Target, an ASPIC/UnbV domain-containing protein from Coriobacteriia: MTKDGERRGVHKMYVNVVLHVNDEGRIDPLAVIWPDGRTFRIDEVLYRGEPGQLQKGAKTSRFRIRFGRKETNLYLERRQGSPALGTPDVDRWWVNAIDNTPTKPSC

Starting nanobody (VHH), numbered sequentially: QLQLVESGGGLVQAGGSMRLSCAASGSISTYAMGWHRQAPGKQRELVAAILGGVTFYDDSVKGRFTISRDNTKNTVYLQMNSLKVEDTAVYYCARLATSSNYKSYWGQGTQVTVSS

Predicted structure:
Amino acid sequence: MTKDGERRGVHKMYVNVVLHVNDEGRIDPLAVIWPDGRTFRIDEVLYRGEPGQLQKGAKTSRFRIRFGRKETNLYLERRQGSPALGTPDVDRWWVNAIDNTPTKPSC
Amino acid sequence: QLQLVESGGGLVQAGGSMRLSCAASGSISTYAMGWHRQAPGKQRELVAAILGGVTFYDDSVKGRFTISRDNTKNTVYLQMNSLKVEDTAVYYCARLATSSNYKSYWGQGTQVTVSS
């Protein structure tokens, strides 16, 4: 119970994601794999946002996803590689995690 | 280096059933595995996937197809019931990419033909 109405903090948490990539390069996330190994199926992708502006070499897209009765944002951070340097594109996926109380199905 | 070999395809009448198998040359127990299909002139599409106890199905096959696996045999199955002509395609077994392991592995495919 919060007496003063203070918001709980959140932090960026990188996650592993099971992917389907179609022949045109469209990415469909199918499941989120938490750092502790727990796997959560994505029941629906409700919204797929355009990539944001380039920041520190990466663009970020927001996916609104549903799993079970919960909705949350899943972010794709895409760092573009260089064909001239032989470096590949690098994708990282993350979610906002609530500080001190990660969302869990238990309790 | 992982090799995936599909079997069980063939000709079947509409309304019939067929089971596809995918034998893997190595362990699949910790990986996401899936079945895709590609009809002539169409893009390859994901039909079903399995990771641990979590399954996914395309809406067009829900209630008719079941993906399963036997980790002791390194084998993935696709049970297809109530087949329709539009299910006609080459079916591919795959180890799906993840954000930490971007490489996918594909079998060579098995033809499924559903006649009316």

All structures and outcomes were computed rather than measured experimentally.

## Step 1: T98L+Y102V

In the binder's CDR3, T98 rested against target V18, and Y102 grazed target L19 and D91. The double mutant scored below the starting design. It could not be placed reliably on the target, leaving the cause unclear.

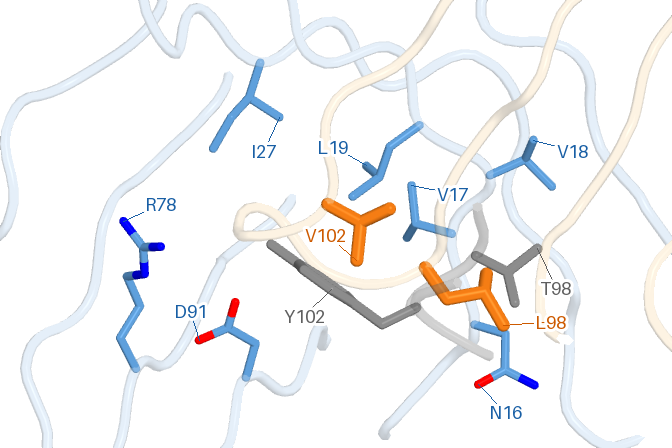
T98L+Y102V near target V18, L19 and D91, with old side chains gray, new ones orange and target residues blue. Here and below, any dashes link polar atoms that lie close in one sampled model; the text goes by what most predictions agree on, which may be fewer bonds.

## Step 2: L51T+S99V

CDR2 residue L51 lay against target I33 and T39, while CDR3 residue S99 hydrogen-bonded to target N16 and V17 and touched W93. Predicted binding was far weaker than at the start. No dependable binding mode emerged, although valine necessarily lacked serine's hydrogen-bonding hydroxyl.

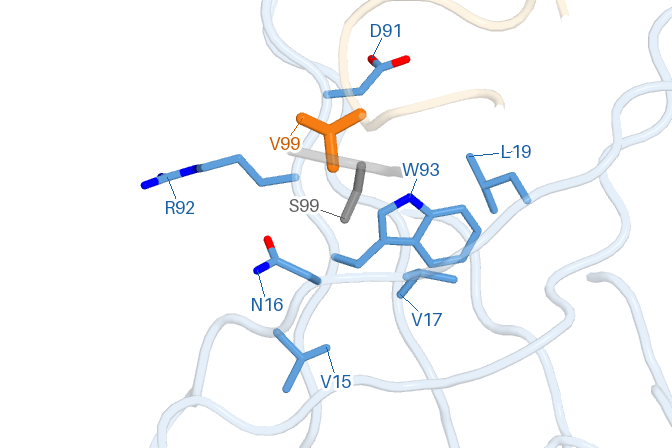
S99V with target N16, V17 and W93.

## Step 3: L51F+A97I

Binder L51 contacted target I33 and T39, and A97 in CDR3 formed a main-chain hydrogen bond with target L19. This pair was predicted to improve binding and became the current lead. F51 packed against target V18, A31 and T39, while I97 kept the bond and added packing on L19. Fuller hydrophobic coverage of the strands probably outweighed the loss of framework contacts from R44 to target D23 and L46 to target L30, but neither mutation was tested alone.

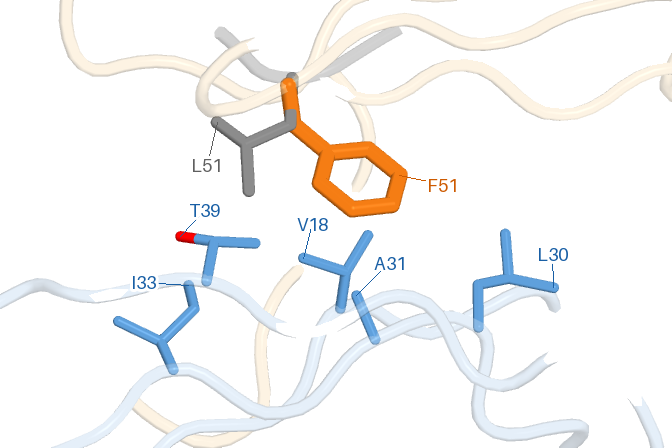
L51F with target V18, A31, I33 and T39.

## Step 4: V54D+T98Y

V54 in CDR2 leaned on target R41, and binder T98 on target V18. The variant scored far below the current lead. Its position on the target was uncertain, so the effects of the new charge and the bulky ring could not be separated.

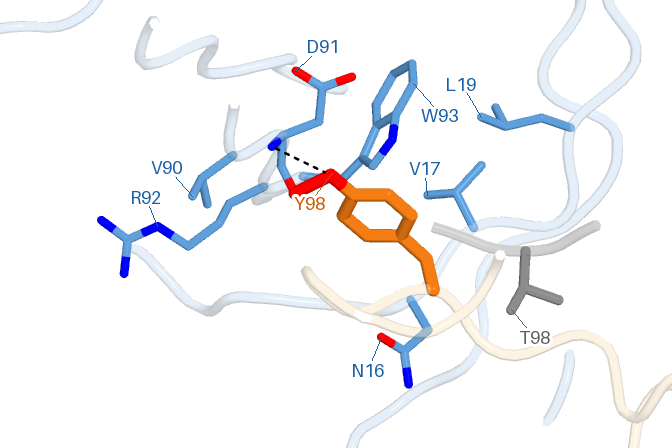
T98Y with target N16, V17, L19 and W93.

## Step 5: Y102R

In the current lead, binder Y102 packed against target L19. Arginine was expected to enhance affinity and was carried forward. R102 formed a salt bridge with target D91, the likely source of the gain, although framework F56 lost contact with target L30.

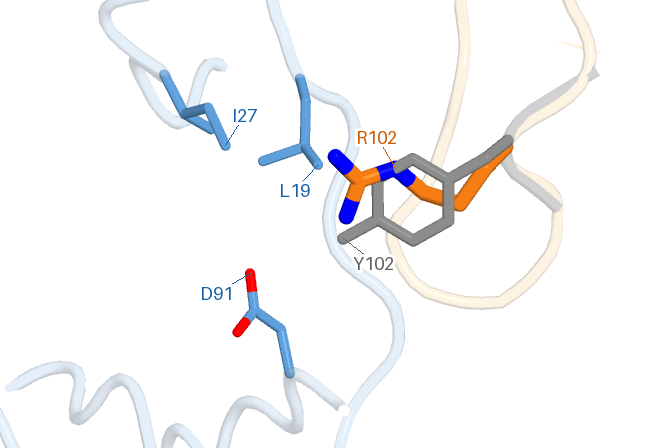
Y102R with target L19, I27 and D91.

## Step 6: G52T+S99L

CDR2 residue G52 only brushed target T39, whereas binder S99 engaged target N16, V17 and W93. Together the mutations were predicted to impair binding severely. No reliable complex was obtained; loss of the serine hydroxyl or crowding at either site may have contributed.

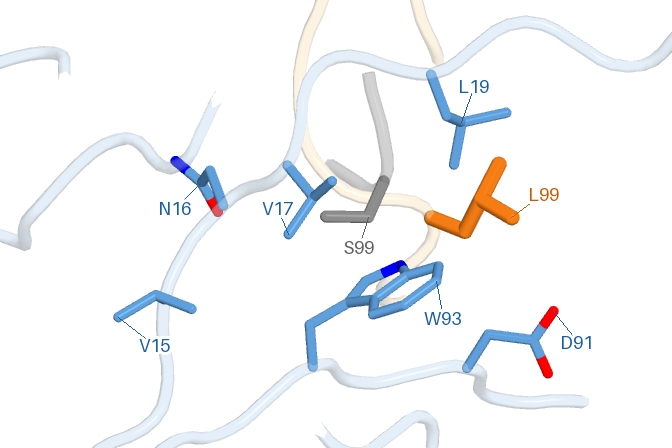
S99L with target N16, V17 and W93.

## Step 7: S99R

Binder S99, whose hydroxyl bonded to target N16 and the V17 backbone, was mutated alone. Predicted binding became much weaker. The nanobody had no well-defined placement, suggesting that a long, charged side chain could not substitute for a small hydroxyl so close to the target strand.

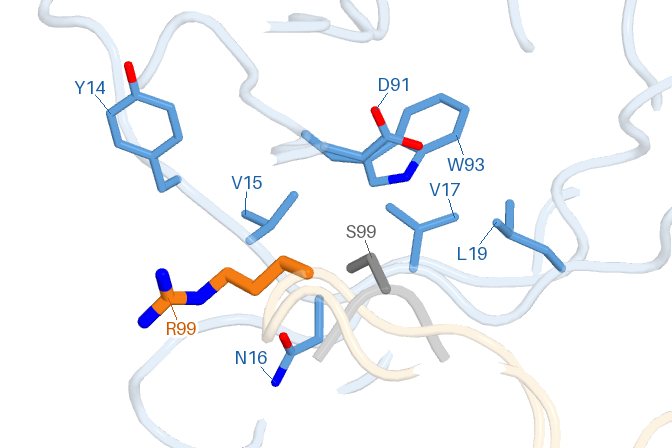
S99R with target N16, V17, D91 and W93.

## Step 8: T98I+S100N

In the current lead, CDR3 residues T98 and S100 both hydrogen-bonded to target N16, and T98 also touched target V17 and V18. The pair was expected to reduce affinity sharply. I98 merely packed on N16, and N100 met target D91 instead. Backbone bonds from binder S99 to N16 and binder T55 to target R41 also disappeared, as did a contact between framework Q43 and target D23. Disruption of the N16 network was a plausible cause.

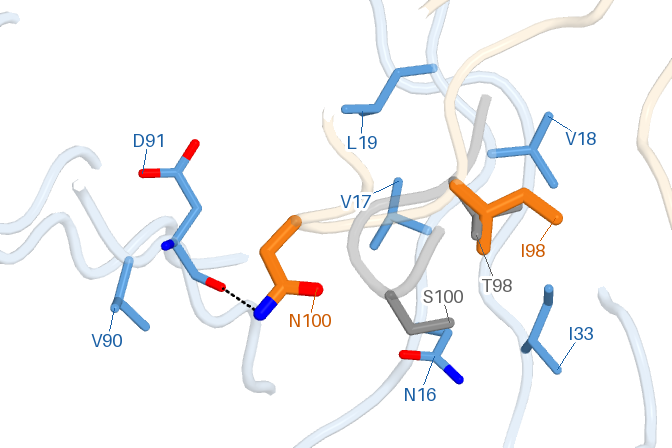
T98I+S100N with target N16, V17, V18 and D91.

## Step 9: F51T+S99V

Binder F51 covered target V18, A31 and T39, and binder S99 bonded to target N16 and V17. This combination scored below the current lead. T51 retained only V18. V99 kept the backbone bonds and W93 contact but replaced the hydroxyl bonds with packing, and binder T98 lost its bond to N16. Nonpolar contact apparently did not compensate for these losses.

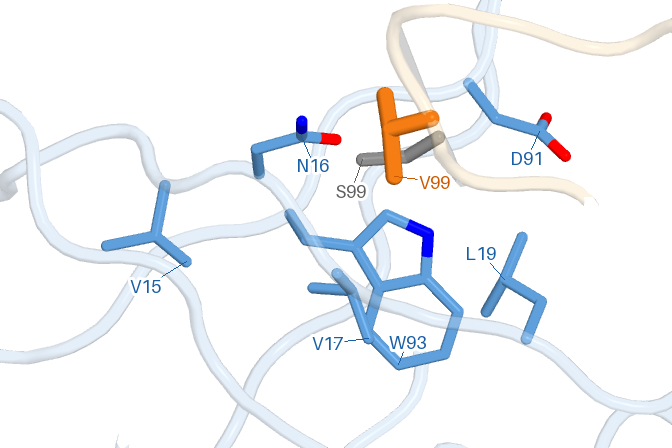
S99V with target N16, V17, L19 and W93.

## Step 10: S100L

Binder S100 hydrogen-bonded to target N16 through both backbone and side chain. With leucine, predicted binding was far weaker. L100 preserved the backbone bond, but its side chain only packed against N16. A wholly nonpolar group probably suited this amide poorly.

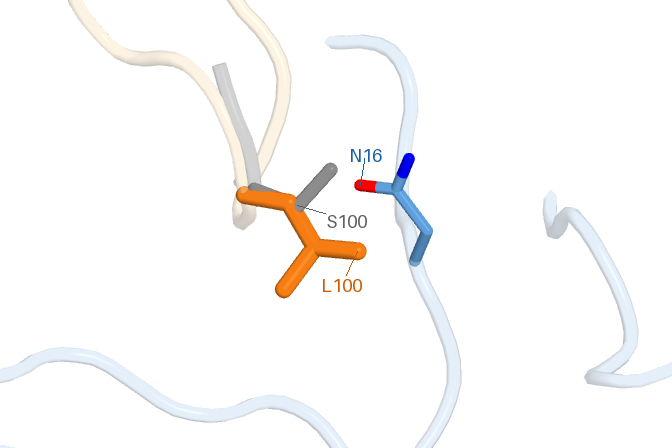
S100L with target N16.

## Step 11: V54L+N101D

Binder V54 now touched target T39, while N101 in CDR3 had no consistent target partner. The variant scored above the current lead and replaced it. L54 spanned target T39, F40 and R41, and D101 remained without a stable contact. Leucine's longer reach offered the simplest explanation, though an effect of the new charge was not excluded.

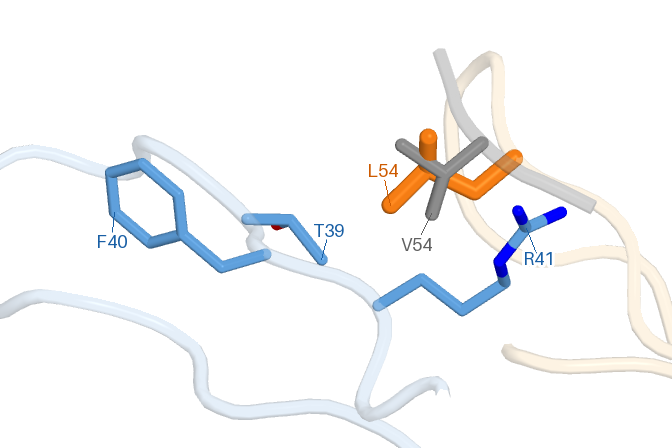
V54L with target T39, F40 and R41.

## Step 12: S99W+S100N

Both binder serines bonded to target N16, with S99 also contacting target V17 and W93. Replacing them was predicted to impair binding greatly. W99 reached target L19, L76, D91 and W93 and bonded to the D91 backbone, while N100 packed on N16. The main-chain bonds survived, but the hydroxyl bonds were lost, along with the bond from framework Q43 to target E24. Broader packing seemingly could not replace these polar interactions.

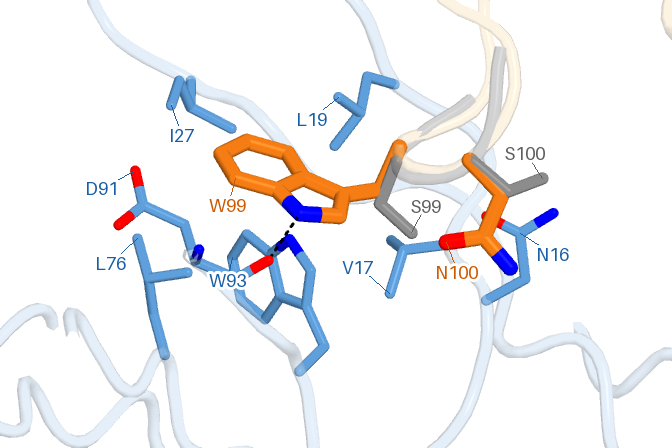
S99W+S100N with target N16, L19, L76, D91 and W93.

## Step 13: F51V+T55E

In the current lead, binder F51 sat against target L30 and A31, and the backbone of CDR2 residue T55 bonded to target R41. Predicted binding was essentially unchanged, and the mutations were not kept. V51 contacted target V18, E55 retained the backbone bond, and binder T98 lost its packing on target V17. Glutamate gained no salt bridge to R41, suggesting that position 55 acted mainly through its backbone.

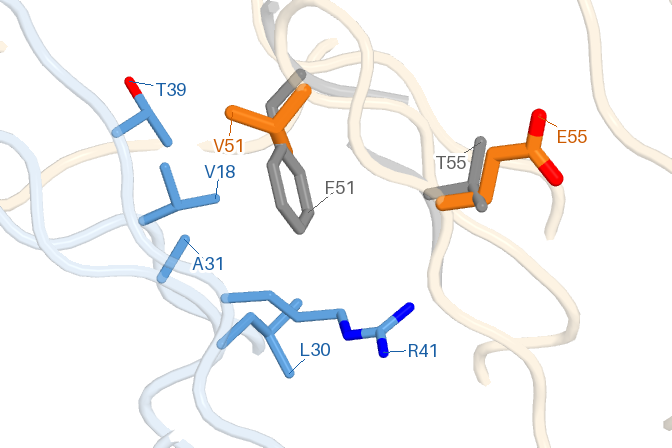
F51V+T55E with target V18, L30, A31 and R41.

## Step 14: F51T+T55P

The same binder residues were changed: F51, beside target L30 and A31, and T55, bonded to target R41. The variant scored about level with the current lead, which was retained. T51 touched target V18, P55 preserved the backbone bond, and binder T98 again lost target V17. Tolerance of threonine here suggested that S99V drove the losses in steps 2 and 9, although the backgrounds differed.

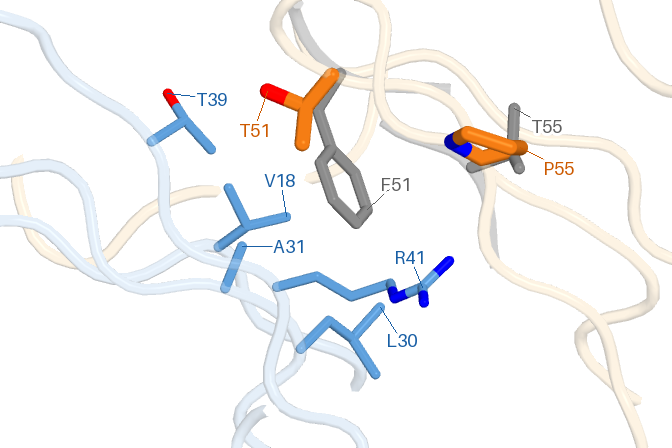
F51T+T55P with target V18, L30, A31 and R41.

## Step 15: I97F

Binder I97 met target L19 through a main-chain bond and side-chain packing. Phenylalanine was expected to reduce affinity. F97 kept both interactions and reached target V21, but neighboring binder T98 lost its bond to target N16 and its packing on V17. The ring may have shifted CDR3 out of its favored position.

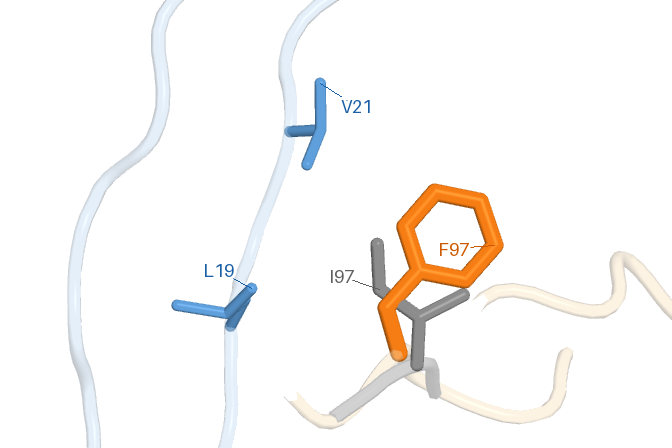
I97F with target L19 and V21.

## Step 16: I97M+S100Q

Binder I97 was paired with target L19, and binder S100 with target N16. Little change in affinity was predicted, so the current lead stood. Both backbone bonds persisted, and Q100 packed on N16 without a side-chain bond. M97 lost the packing on L19, which binder R102 picked up, and binder T98 lost target V17. The S100 hydroxyl thus appeared dispensable here; the contacts did not explain why this variant fared so differently from S100L.

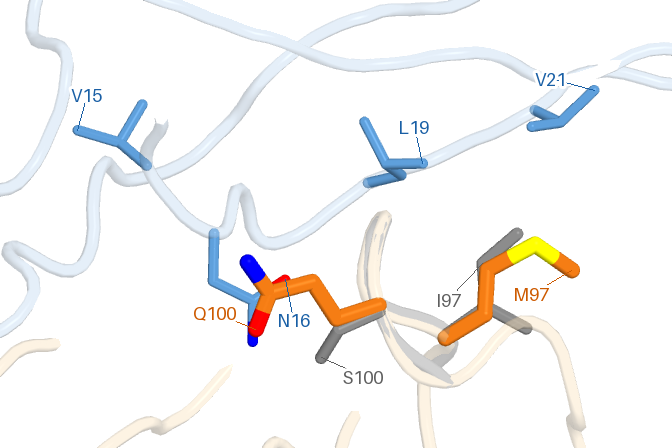
I97M+S100Q with target N16, L19 and V21.

## Final design and target preferences

The best design, from step 11, carried L51F+V54L+A97I+N101D+Y102R. It scored far above the starting nanobody, and its interface was modelled with confidence.

Final sequence: QLQLVESGGGLVQAGGSMRLSCAASGSISTYAMGWHRQAPGKQRELVAAIFGGLTFYDDSVKGRFTISRDNTKNTVYLQMNSLKVEDTAVYYCARLITSSDRKSYWGQGTQVTVSS

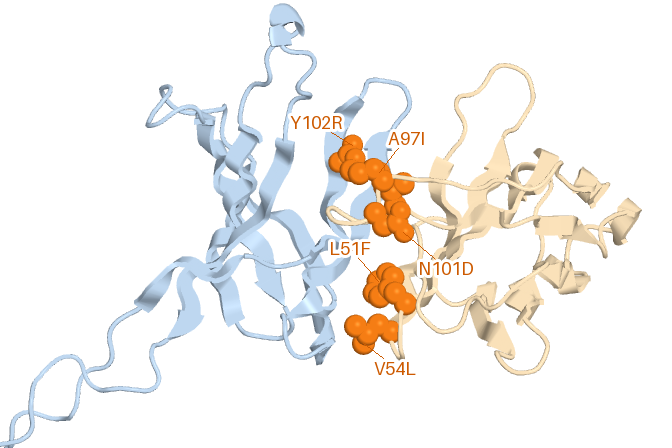
The final complex, with the target pale blue, the binder pale orange and side chains differing from the start as orange spheres.

The predictions favored a CDR3 whose residues 97–100 ran along the target's N16–L19 strand, held by backbone bonds and small hydroxyl side chains. Serine at binder position 99 was the clearest preference, as every variant bearing valine, leucine, arginine or tryptophan there scored lower. Threonine appeared preferable at 98, though it was only replaced in double mutants. Serine was the safest choice at 100, where glutamine was tolerated alongside I97M. Isoleucine suited 97, and arginine was favored over tyrosine at 102, although its salt bridge to target D91 was not among the final model's firm contacts.

In CDR2, the predictions favored leucine at 54, tested together with N101D, lying across target T39–R41. Binder positions 51 and 55 were more permissive, accepting smaller side chains at 51 and glutamate or proline at 55 while the backbone bond to R41 held. Framework Q43, L46 and F56 added contacts with target E24, H20 and L30. The changes to avoid were an aromatic ring at binder position 97 and bulky or purely hydrophobic replacements at 98–100, which accompanied weaker predicted binding even when they added packing.